The target was a leucine-rich repeat domain-containing protein from Eggerthia catenaformis.

Target sequence: MGTKAFTGESTIIGLRLADTITTVEENSFAENKNLKIFIAGKGLSELKNYSLYHSLELKEIYLNKDLRKIGAQSFVWCSSLEKVVIPGKTTDVHTAAFYNCSDMVNVYGVKGSSAEKAANYNKIPFREL

Starting nanobody binder, numbered sequentially along the chain: QVQLQESGGGSVQAGGSLTLSCAASGYTYSILVRGWFRQAPGKENEGVAAISSSSGTTTYADSVKGRFTISRDNAKDTVYLRMNSLKPEDTAIYYCASFQLDKEKLYWYYYWGQGTQVTVSS

Co-folded model of the target and the binder:
Amino acid sequence: MGTKAFTGESTIIGLRLADTITTVEENSFAENKNLKIFIAGKGLSELKNYSLYHSLELKEIYLNKDLRKIGAQSFVWCSSLEKVVIPGKTTDVHTAAFYNCSDMVNVYGVKGSSAEKAANYNKIPFREL
Amino acid sequence: QVQLQESGGGSVQAGGSLTLSCAASGYTYSILVRGWFRQAPGKENEGVAAISSSSGTTTYADSVKGRFTISRDNAKDTVYLRMNSLKPEDTAIYYCASFQLDKEKLYWYYYWGQGTQVTVSS
Repeated sequence: MGTKAFTGESTIIGLRLADTITTVEENSFAENKNLKIFIAGKGLSELKNYSLYHSLELKEIYLNKDLRKIGAQSFVWCSSLEKVVIPGKTTDVHTAAFYNCSDMVNVYGVKGSSAEKAANYNKIPFREL
Repeated sequence: QVQLQESGGGSVQAGGSLTLSCAASGYTYSILVRGWFRQAPGKENEGVAAISSSSGTTTYADSVKGRFTISRDNAKDTVYLRMNSLKPEDTAIYYCASFQLDKEKLYWYYYWGQGTQVTVSS
């Protein structure tokens, strides 16, 4: 999670990222495997490929409106995932973002968005915010 | 405007227990997650526990897992943090927090209270 992930901000309440963090890199949550709730900070611009890889206990993800990109397999092997909220209408969600994700996941987002297209491609229920 | 009021702090000896409360009042958006963070003297803020409003899912920092329990009473708009087996390193100001969504703007708001002191002596 960039160079600022552990600066002591309140981002660790359900793991809300500091608003200064712009990128979540591959496997950035290796030491946060107990995390069940992830909340993006307002400055997050990109979830890179495999960024939340193998977060086995993660159940709920709340992303920010200004998020520009969600990479391929960002949620691979998030086997407990139930809810991903993607409020950005223009967020570019890779069609493989939810590959090998949980059978329980629902994507919440904006109708007509890339998030809806990625959810449909992976046969994941999409719900309008 | 949202107001968050913490209570229940105080002094206890190591091994003791306390329960913190956080009541919400005033205007609120759609509440998504409520939780607690703490700040010890000379240390960075640390997230402690959180609970999802929709599912009741709880999550804990590794430093408190097994000792602390977050719960809620939706009828009273209140969340609780039950702290057992307290240690001197749990000494901190504890703040409650509320993560909320403005559904019209699709914008996140994060509010916190004024804090309540918890002191754990050896």

All structures and effects on binding are a computational model's predictions, not measurements.

## Candidate 1: position 50

The substitution p.Ala50Ser ranked far worse than the starting design, which remained the template. In the binder's CDR2, Ala50 had only grazed target Ile13, Gly14 and Ile37. With serine, no reliable binding pose emerged. A hydroxyl may have been hard to accommodate in these nonpolar surroundings, although such light contacts hardly explained so large a drop.

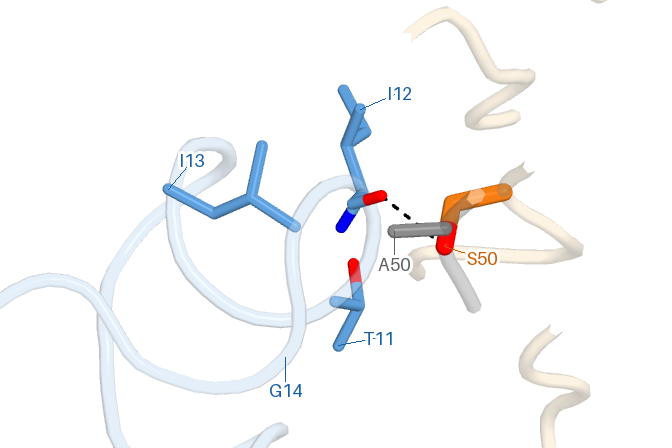
The p.Ala50Ser site near target Thr11, Ile12, Ile13 and Gly14, with the old side chain gray, the new one orange and target residues blue. Each close-up shows one of several predicted models, with close polar atoms joined by dashes; only those that persist from model to model count as bonds in the text.

## Candidate 2: position 52

With p.Ser52Asp, the design ranked far worse, and the template was kept. Ser52, in CDR2, had formed a hydrogen bond with target Glu60, whereas the aspartate variant could not be placed on the target with confidence. The substitution exchanged a hydrogen-bond donor for a negative charge, which the glutamate probably repelled.

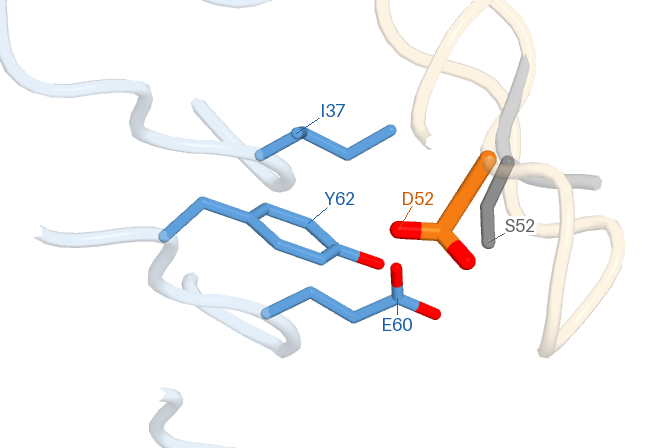
The p.Ser52Asp variant laid onto the template's pose, beside target Ile37, Glu60 and Tyr62.

## Candidate 3: position 110

The substitution p.Tyr110Glu ranked far better and became the template. In CDR3, Tyr110 had rested against target Arg16, and Glu110 formed a salt bridge with it. Pairing the arginine's positive charge was the likely source of the gain.

Nearby packing also changed. Binder Phe99 left target Tyr62 for Arg16, while binder Trp108 settled against Tyr62 and gave up target Asn64 and Val85.

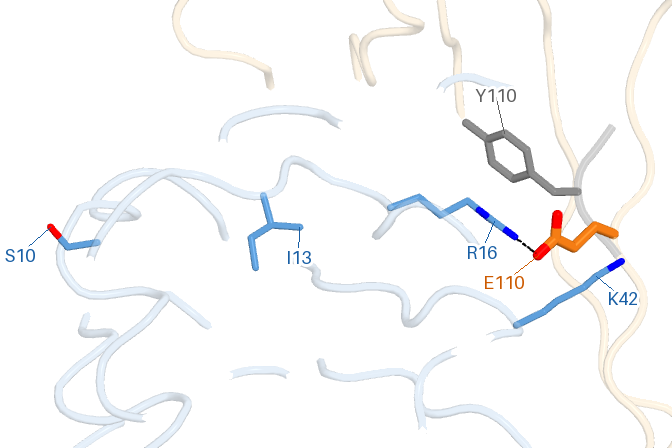
The p.Tyr110Glu site with target Ser10, Ile13, Arg16 and Lys42.

## Candidate 4: positions 32 and 99

Together, p.Leu32Ile and p.Phe99Met ranked worse than the template and were dropped. Leu32 in CDR1 had packed against target Tyr62, but Ile32 found no lasting contact, and binder Ile31 met the tyrosine instead. In CDR3, Met99 retained the phenylalanine's contacts with target Arg16 and Ile39. Binder Thr57 traded target Lys36 for Lys59 and a hydrogen bond to Glu60.

Either the altered branching at position 32 or the loss of a flat ring at position 99 could have been responsible.

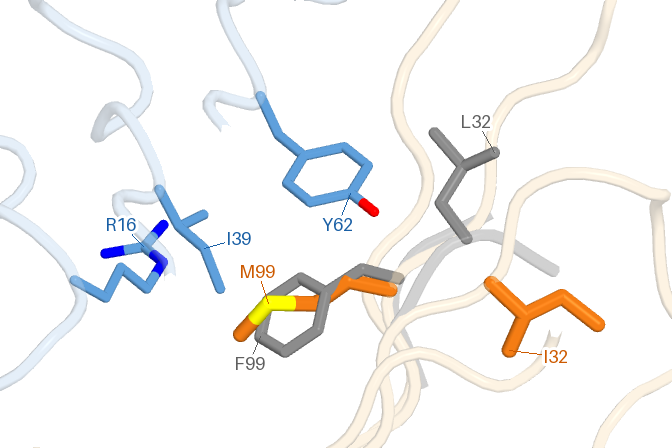
The p.Phe99Met and p.Leu32Ile sites with target Arg16, Ile39 and Tyr62.

## Candidate 5: positions 50 and 106

Combining p.Ala50Ser with p.Leu106Asp gave a design that ranked far worse, so neither was retained. In the template, Ala50 lay against target Leu15, and Leu106 in CDR3 against target Val110 and Leu129. The variant had no dependable pose. Aspartate seemed a poor match for those hydrophobic residues, but Ser50 alone had already had the same effect in candidate 1, leaving the cost of Asp106 unknown.

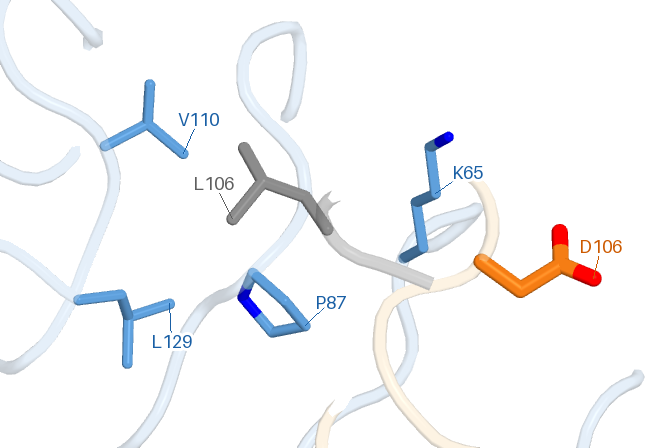
The p.Leu106Asp site, with the variant laid onto the template's pose near target Lys65, Pro87, Val110 and Leu129.

## Candidate 6: positions 59 and 110

The pair p.Thr59Gln and p.Glu110Trp ranked far worse, leaving the template unchanged. Thr59 in CDR2 had packed against target Leu15, Lys36 and Ile37 and hydrogen-bonded to the Lys36 backbone. Gln59 kept that bond and added one to the target Asn34 backbone, but its packing moved to Leu15 and Leu35. Binder Asp62 lost its own bond to Asn34.

Trp110 lay against target Arg16 and Ile39, with no salt bridge, and binder Phe99 returned from Arg16 to target Tyr62. Losing the charge pair plausibly hurt, given candidate 3, though the glutamine may have contributed.

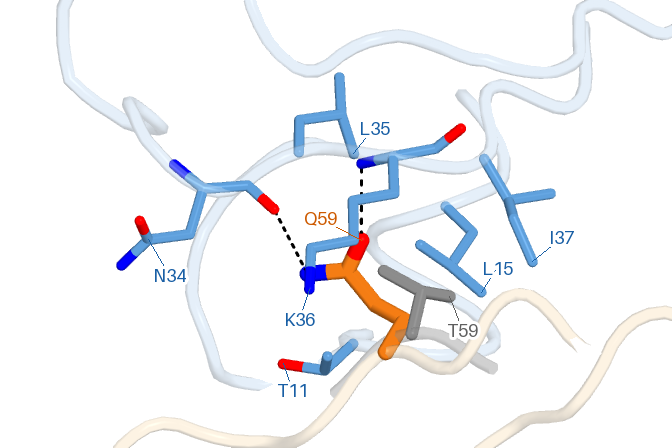
The p.Thr59Gln site with target Leu15, Asn34, Leu35, Lys36 and Ile37.

## Candidate 7: positions 52 and 59

A design carrying p.Ser52Ala and p.Thr59Val ranked far worse and was set aside. Ala52 could not make the serine's hydrogen bond to target Glu60 and only brushed Ile37, Glu60 and Tyr62. Val59 packed against target Ile13, Lys36 and Ile37, but lost the bond to the Lys36 backbone.

The binder shifted, and its framework Phe37 came away from target Arg16. New contacts, including a hydrogen bond from binder Thr57 to Glu60, did not compensate. The two lost hydroxyls may have helped position CDR2, but their effects could not be separated.

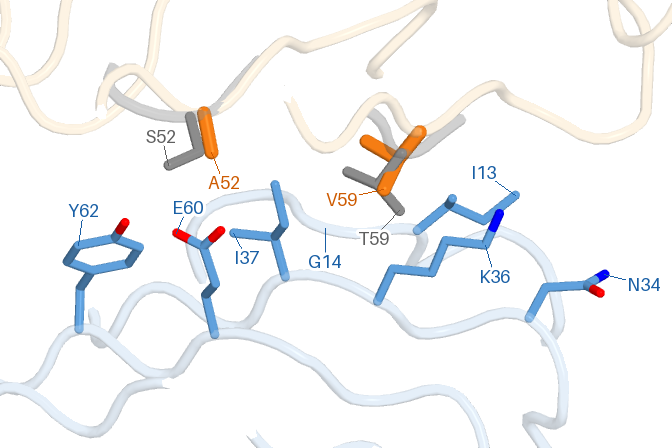
The p.Thr59Val and p.Ser52Ala sites with target Ile13, Lys36, Ile37, Glu60 and Tyr62.

## Candidate 8: positions 54 and 59

The template also stayed after p.Ser54Asp with p.Thr59Val, which ranked far worse. In CDR2, Asp54 turned the serine's hydrogen bond with target Lys83 into a salt bridge. Val59 again lacked the bond to the target Lys36 backbone, packing only against Ile13 and Lys36. The pose moved, separating binder Phe37 from target Arg16 and binder Leu106 from target Leu129.

Both shifted designs shared Val59, which made it a suspect, though it was never tried alone. A new salt bridge evidently did not guarantee a better design.

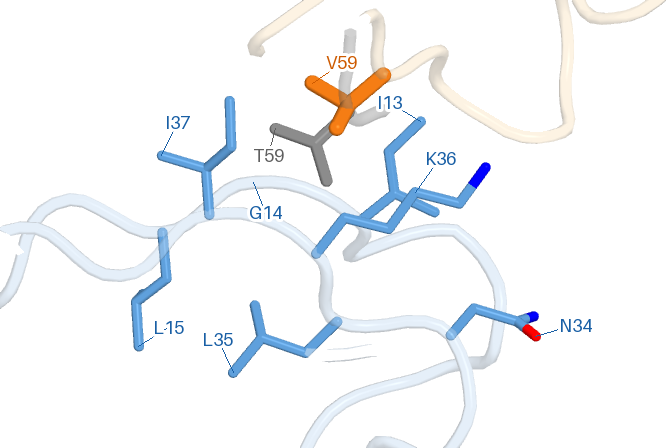
The p.Thr59Val site with target Ile13, Leu15, Asn34, Lys36 and Ile37.

## Candidate 9: position 33

On its own, p.Val33Tyr ranked far worse and was not kept. Val33 in CDR1 had nestled against target Ile39 and Tyr62, and with tyrosine the complex had no well-defined arrangement. The large phenolic side chain probably did not fit a space suited to a compact hydrophobic one.

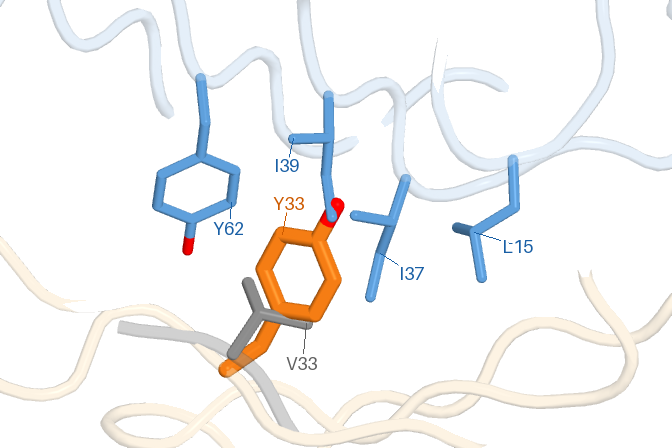
The p.Val33Tyr variant laid onto the template's pose, near target Leu15, Ile37, Ile39 and Tyr62.

## Candidate 10: positions 99 and 101

Introducing p.Phe99Asp and p.Leu101Phe ranked far worse, and the template stood. Within CDR3, Phe99 had covered target Arg16 and Ile39, and Leu101 had touched target Leu129. No trustworthy pose remained. Although aspartate could in principle pair with Arg16, it removed a broad nonpolar surface and put a charge beside Ile39. That seemed the likelier problem, but neither substitution was isolated.

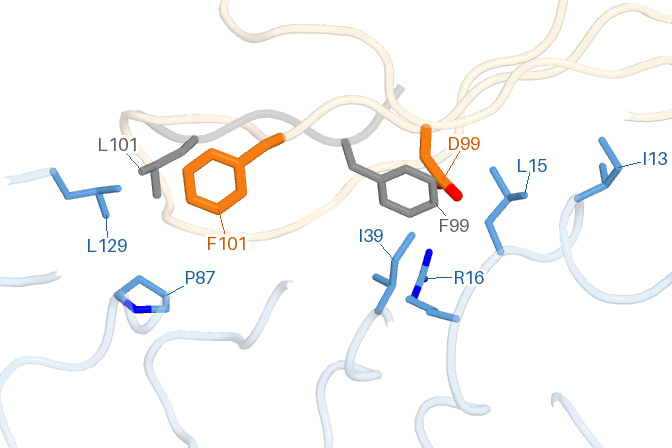
The p.Phe99Asp and p.Leu101Phe sites with target Arg16, Ile39, Pro87 and Leu129.

## Candidate 11: position 110

The charge reversal p.Glu110Lys ranked far worse, so glutamate stayed. Glu110 had formed the salt bridge with target Arg16, while the lysine variant could not be docked with any certainty. Like charges presumably repelled. The series at this position was consistent with a preference for a negative side chain over an aromatic or positive one.

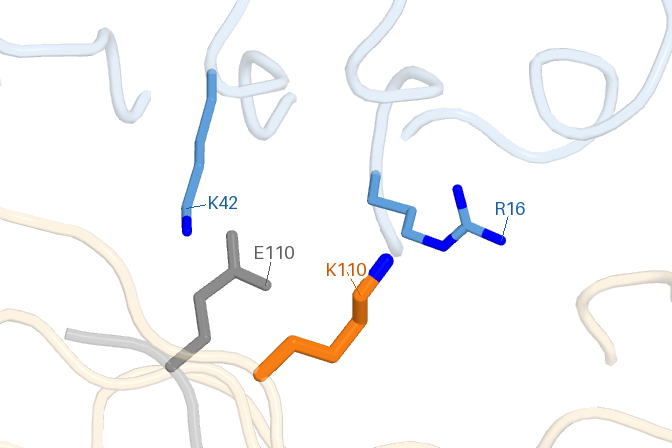
The p.Glu110Lys site with target Arg16 and Lys42.

## Candidate 12: position 99

With p.Phe99Leu, the candidate ranked worse and was discarded. Leu99 still packed against target Ile39 but no longer reached Arg16, and a new contact between binder Trp108 and target Pro87 did not make up the difference. An aromatic ring can lie flat against arginine. Since the methionine design had kept both contacts and still ranked worse, ring shape may have mattered as well as reach.

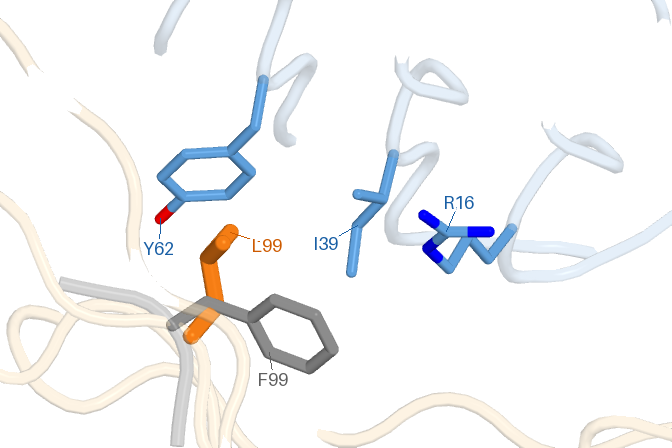
The p.Phe99Leu site with target Arg16, Ile39 and Tyr62.

## Candidate 13: position 106

The substitution p.Leu106Asn ranked about the same as the template and was not adopted. Leu106 had packed against target Val110 and Leu129, whereas Asn106 only skimmed target Lys65, Pro87, Lys89 and Val110. The leucine's packing therefore appeared to add little, and the position tolerated at least a neutral polar residue.

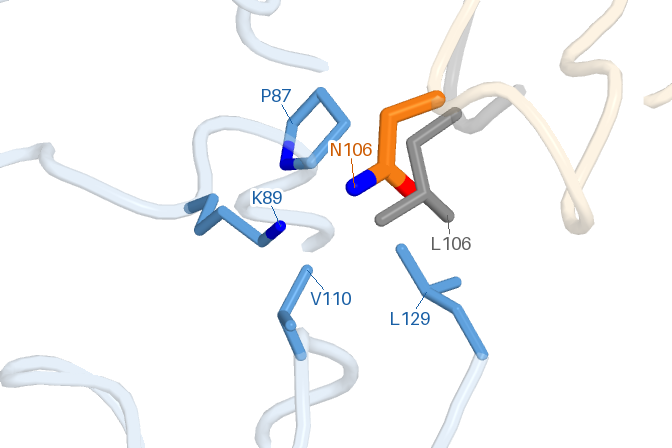
The p.Leu106Asn site with target Pro87, Lys89, Val110 and Leu129.

## Candidate 14: position 101

The design with p.Leu101Trp ranked better and took over as the template. Leu101 had reached only target Leu129, but Trp101 spread across Pro87, Val110 and Leu129. Binder Leu106 lost its contact with Leu129. The broad indole ring probably covered this hydrophobic patch more fully. Room for a ring here also pointed toward Asp99, rather than Phe101, as the main difficulty in candidate 10.

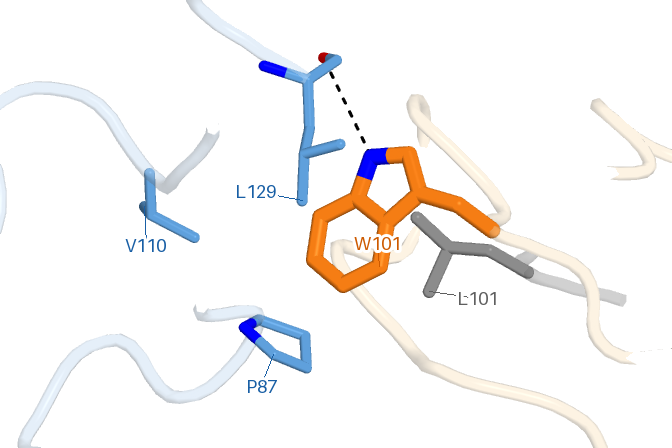
The p.Leu101Trp site with target Pro87, Val110 and Leu129.

## Candidate 15: positions 50 and 107

Paired, p.Ala50Gly and p.Tyr107Glu ranked better, and both entered the template. Gly50, like the alanine, made only glancing contact with target Leu15 and Ile37. In CDR3, Tyr107 had leaned on target Lys65, and Glu107 formed a salt bridge with it. The backbone of binder Leu106 gained a hydrogen bond to the same lysine, while binder Thr59 lost touch with target Leu15.

The charge pair echoed candidate 3 and offered a plausible explanation, but neither substitution could be credited alone.

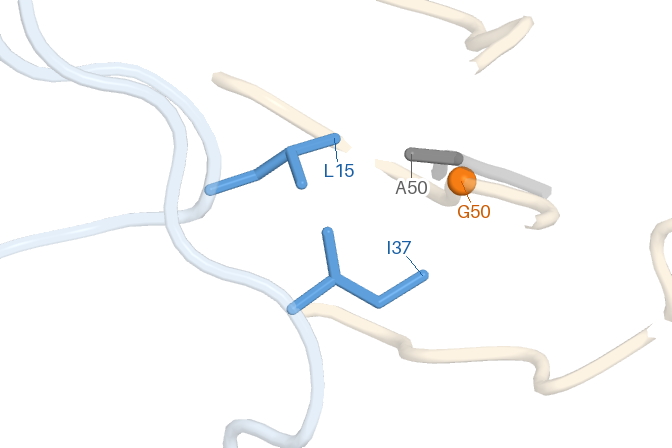
The p.Ala50Gly site with target Leu15 and Ile37.

## Candidate 16: position 33

The template was retained over p.Val33Gln, which ranked far worse. Valine's packing against target Ile39 and Tyr62 gave way to a complex with no credible pose. Glutamine and tyrosine are both longer than valine and end in polar groups, so the two results suggested a need for a small, nonpolar side chain.

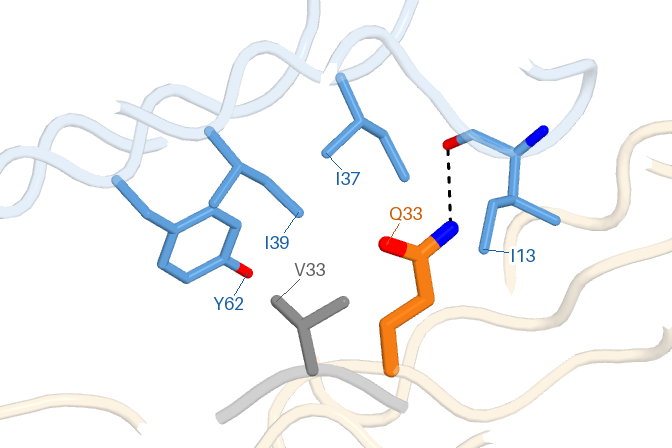
The p.Val33Gln site with target Ile13, Ile37, Ile39 and Tyr62.

## Candidate 17: position 50

The substitution p.Gly50Trp ranked far worse, and glycine was kept. Gly50 had sat lightly against target Leu15 and Ile37. Trp50 packed against Leu15, but the binder moved: its Phe37 left Leu15, and its Leu106 backbone lost the hydrogen bond to target Lys65. The ring probably demanded too much room. Along with the serine result, this suggested a site that accepted neither bulk nor a hydroxyl.

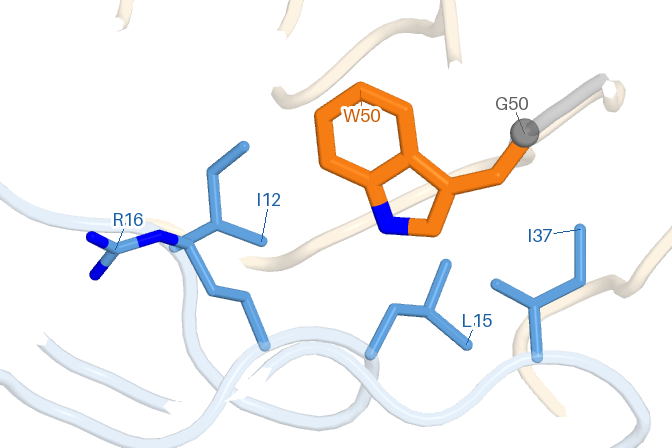
The p.Gly50Trp site with target Ile12, Leu15, Arg16 and Ile37.

## The resulting design

Candidate 15 was the best overall. It carried p.Ala50Gly, p.Leu101Trp, p.Tyr107Glu and p.Tyr110Glu, ranked far better than the starting design and had a confidently predicted interface.

Final binder sequence: QVQLQESGGGSVQAGGSLTLSCAASGYTYSILVRGWFRQAPGKENEGVAGISSSSGTTTYADSVKGRFTISRDNAKDTVYLRMNSLKPEDTAIYYCASFQWDKEKLEWYEYWGQGTQVTVSS

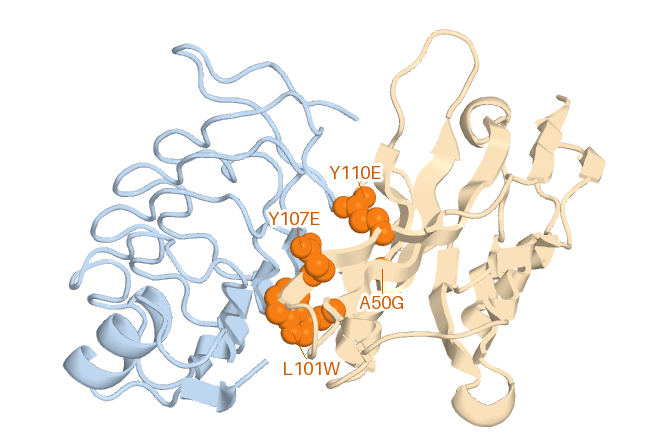
The whole final complex, with the target pale blue, the binder pale orange and side chains that differ from the start as orange spheres.

## What the target wanted from a binder

In CDR3, the predictions favored glutamate at binder position 110 opposite target Arg16. Glutamate at 107 opposite target Lys65 also appeared useful, though it was only tried alongside Gly50. Aromatic rings were preferred at 99, against target Arg16 and Ile39, and at 101, where tryptophan covered target Pro87, Val110 and Leu129. Position 106 was more forgiving.

Elsewhere, the predictions favored compact side chains: valine at binder position 33 against target Ile39 and Tyr62, and glycine or alanine at 50. The best design kept Leu32 and Trp108 against target Tyr62. It also kept its CDR2 hydroxyls, with Ser52 and Ser55 bonding to target Glu60, Ser54 to target Lys83 and Thr59 to the target Lys36 backbone. Of these, only Ser52 was substituted alone.

The predictions argued against aspartate at 52, lysine at 110, longer polar residues at 33, serine or tryptophan at 50, and giving up the ring at 99. Every design that replaced Thr59 also ranked far worse, although always with a second substitution present.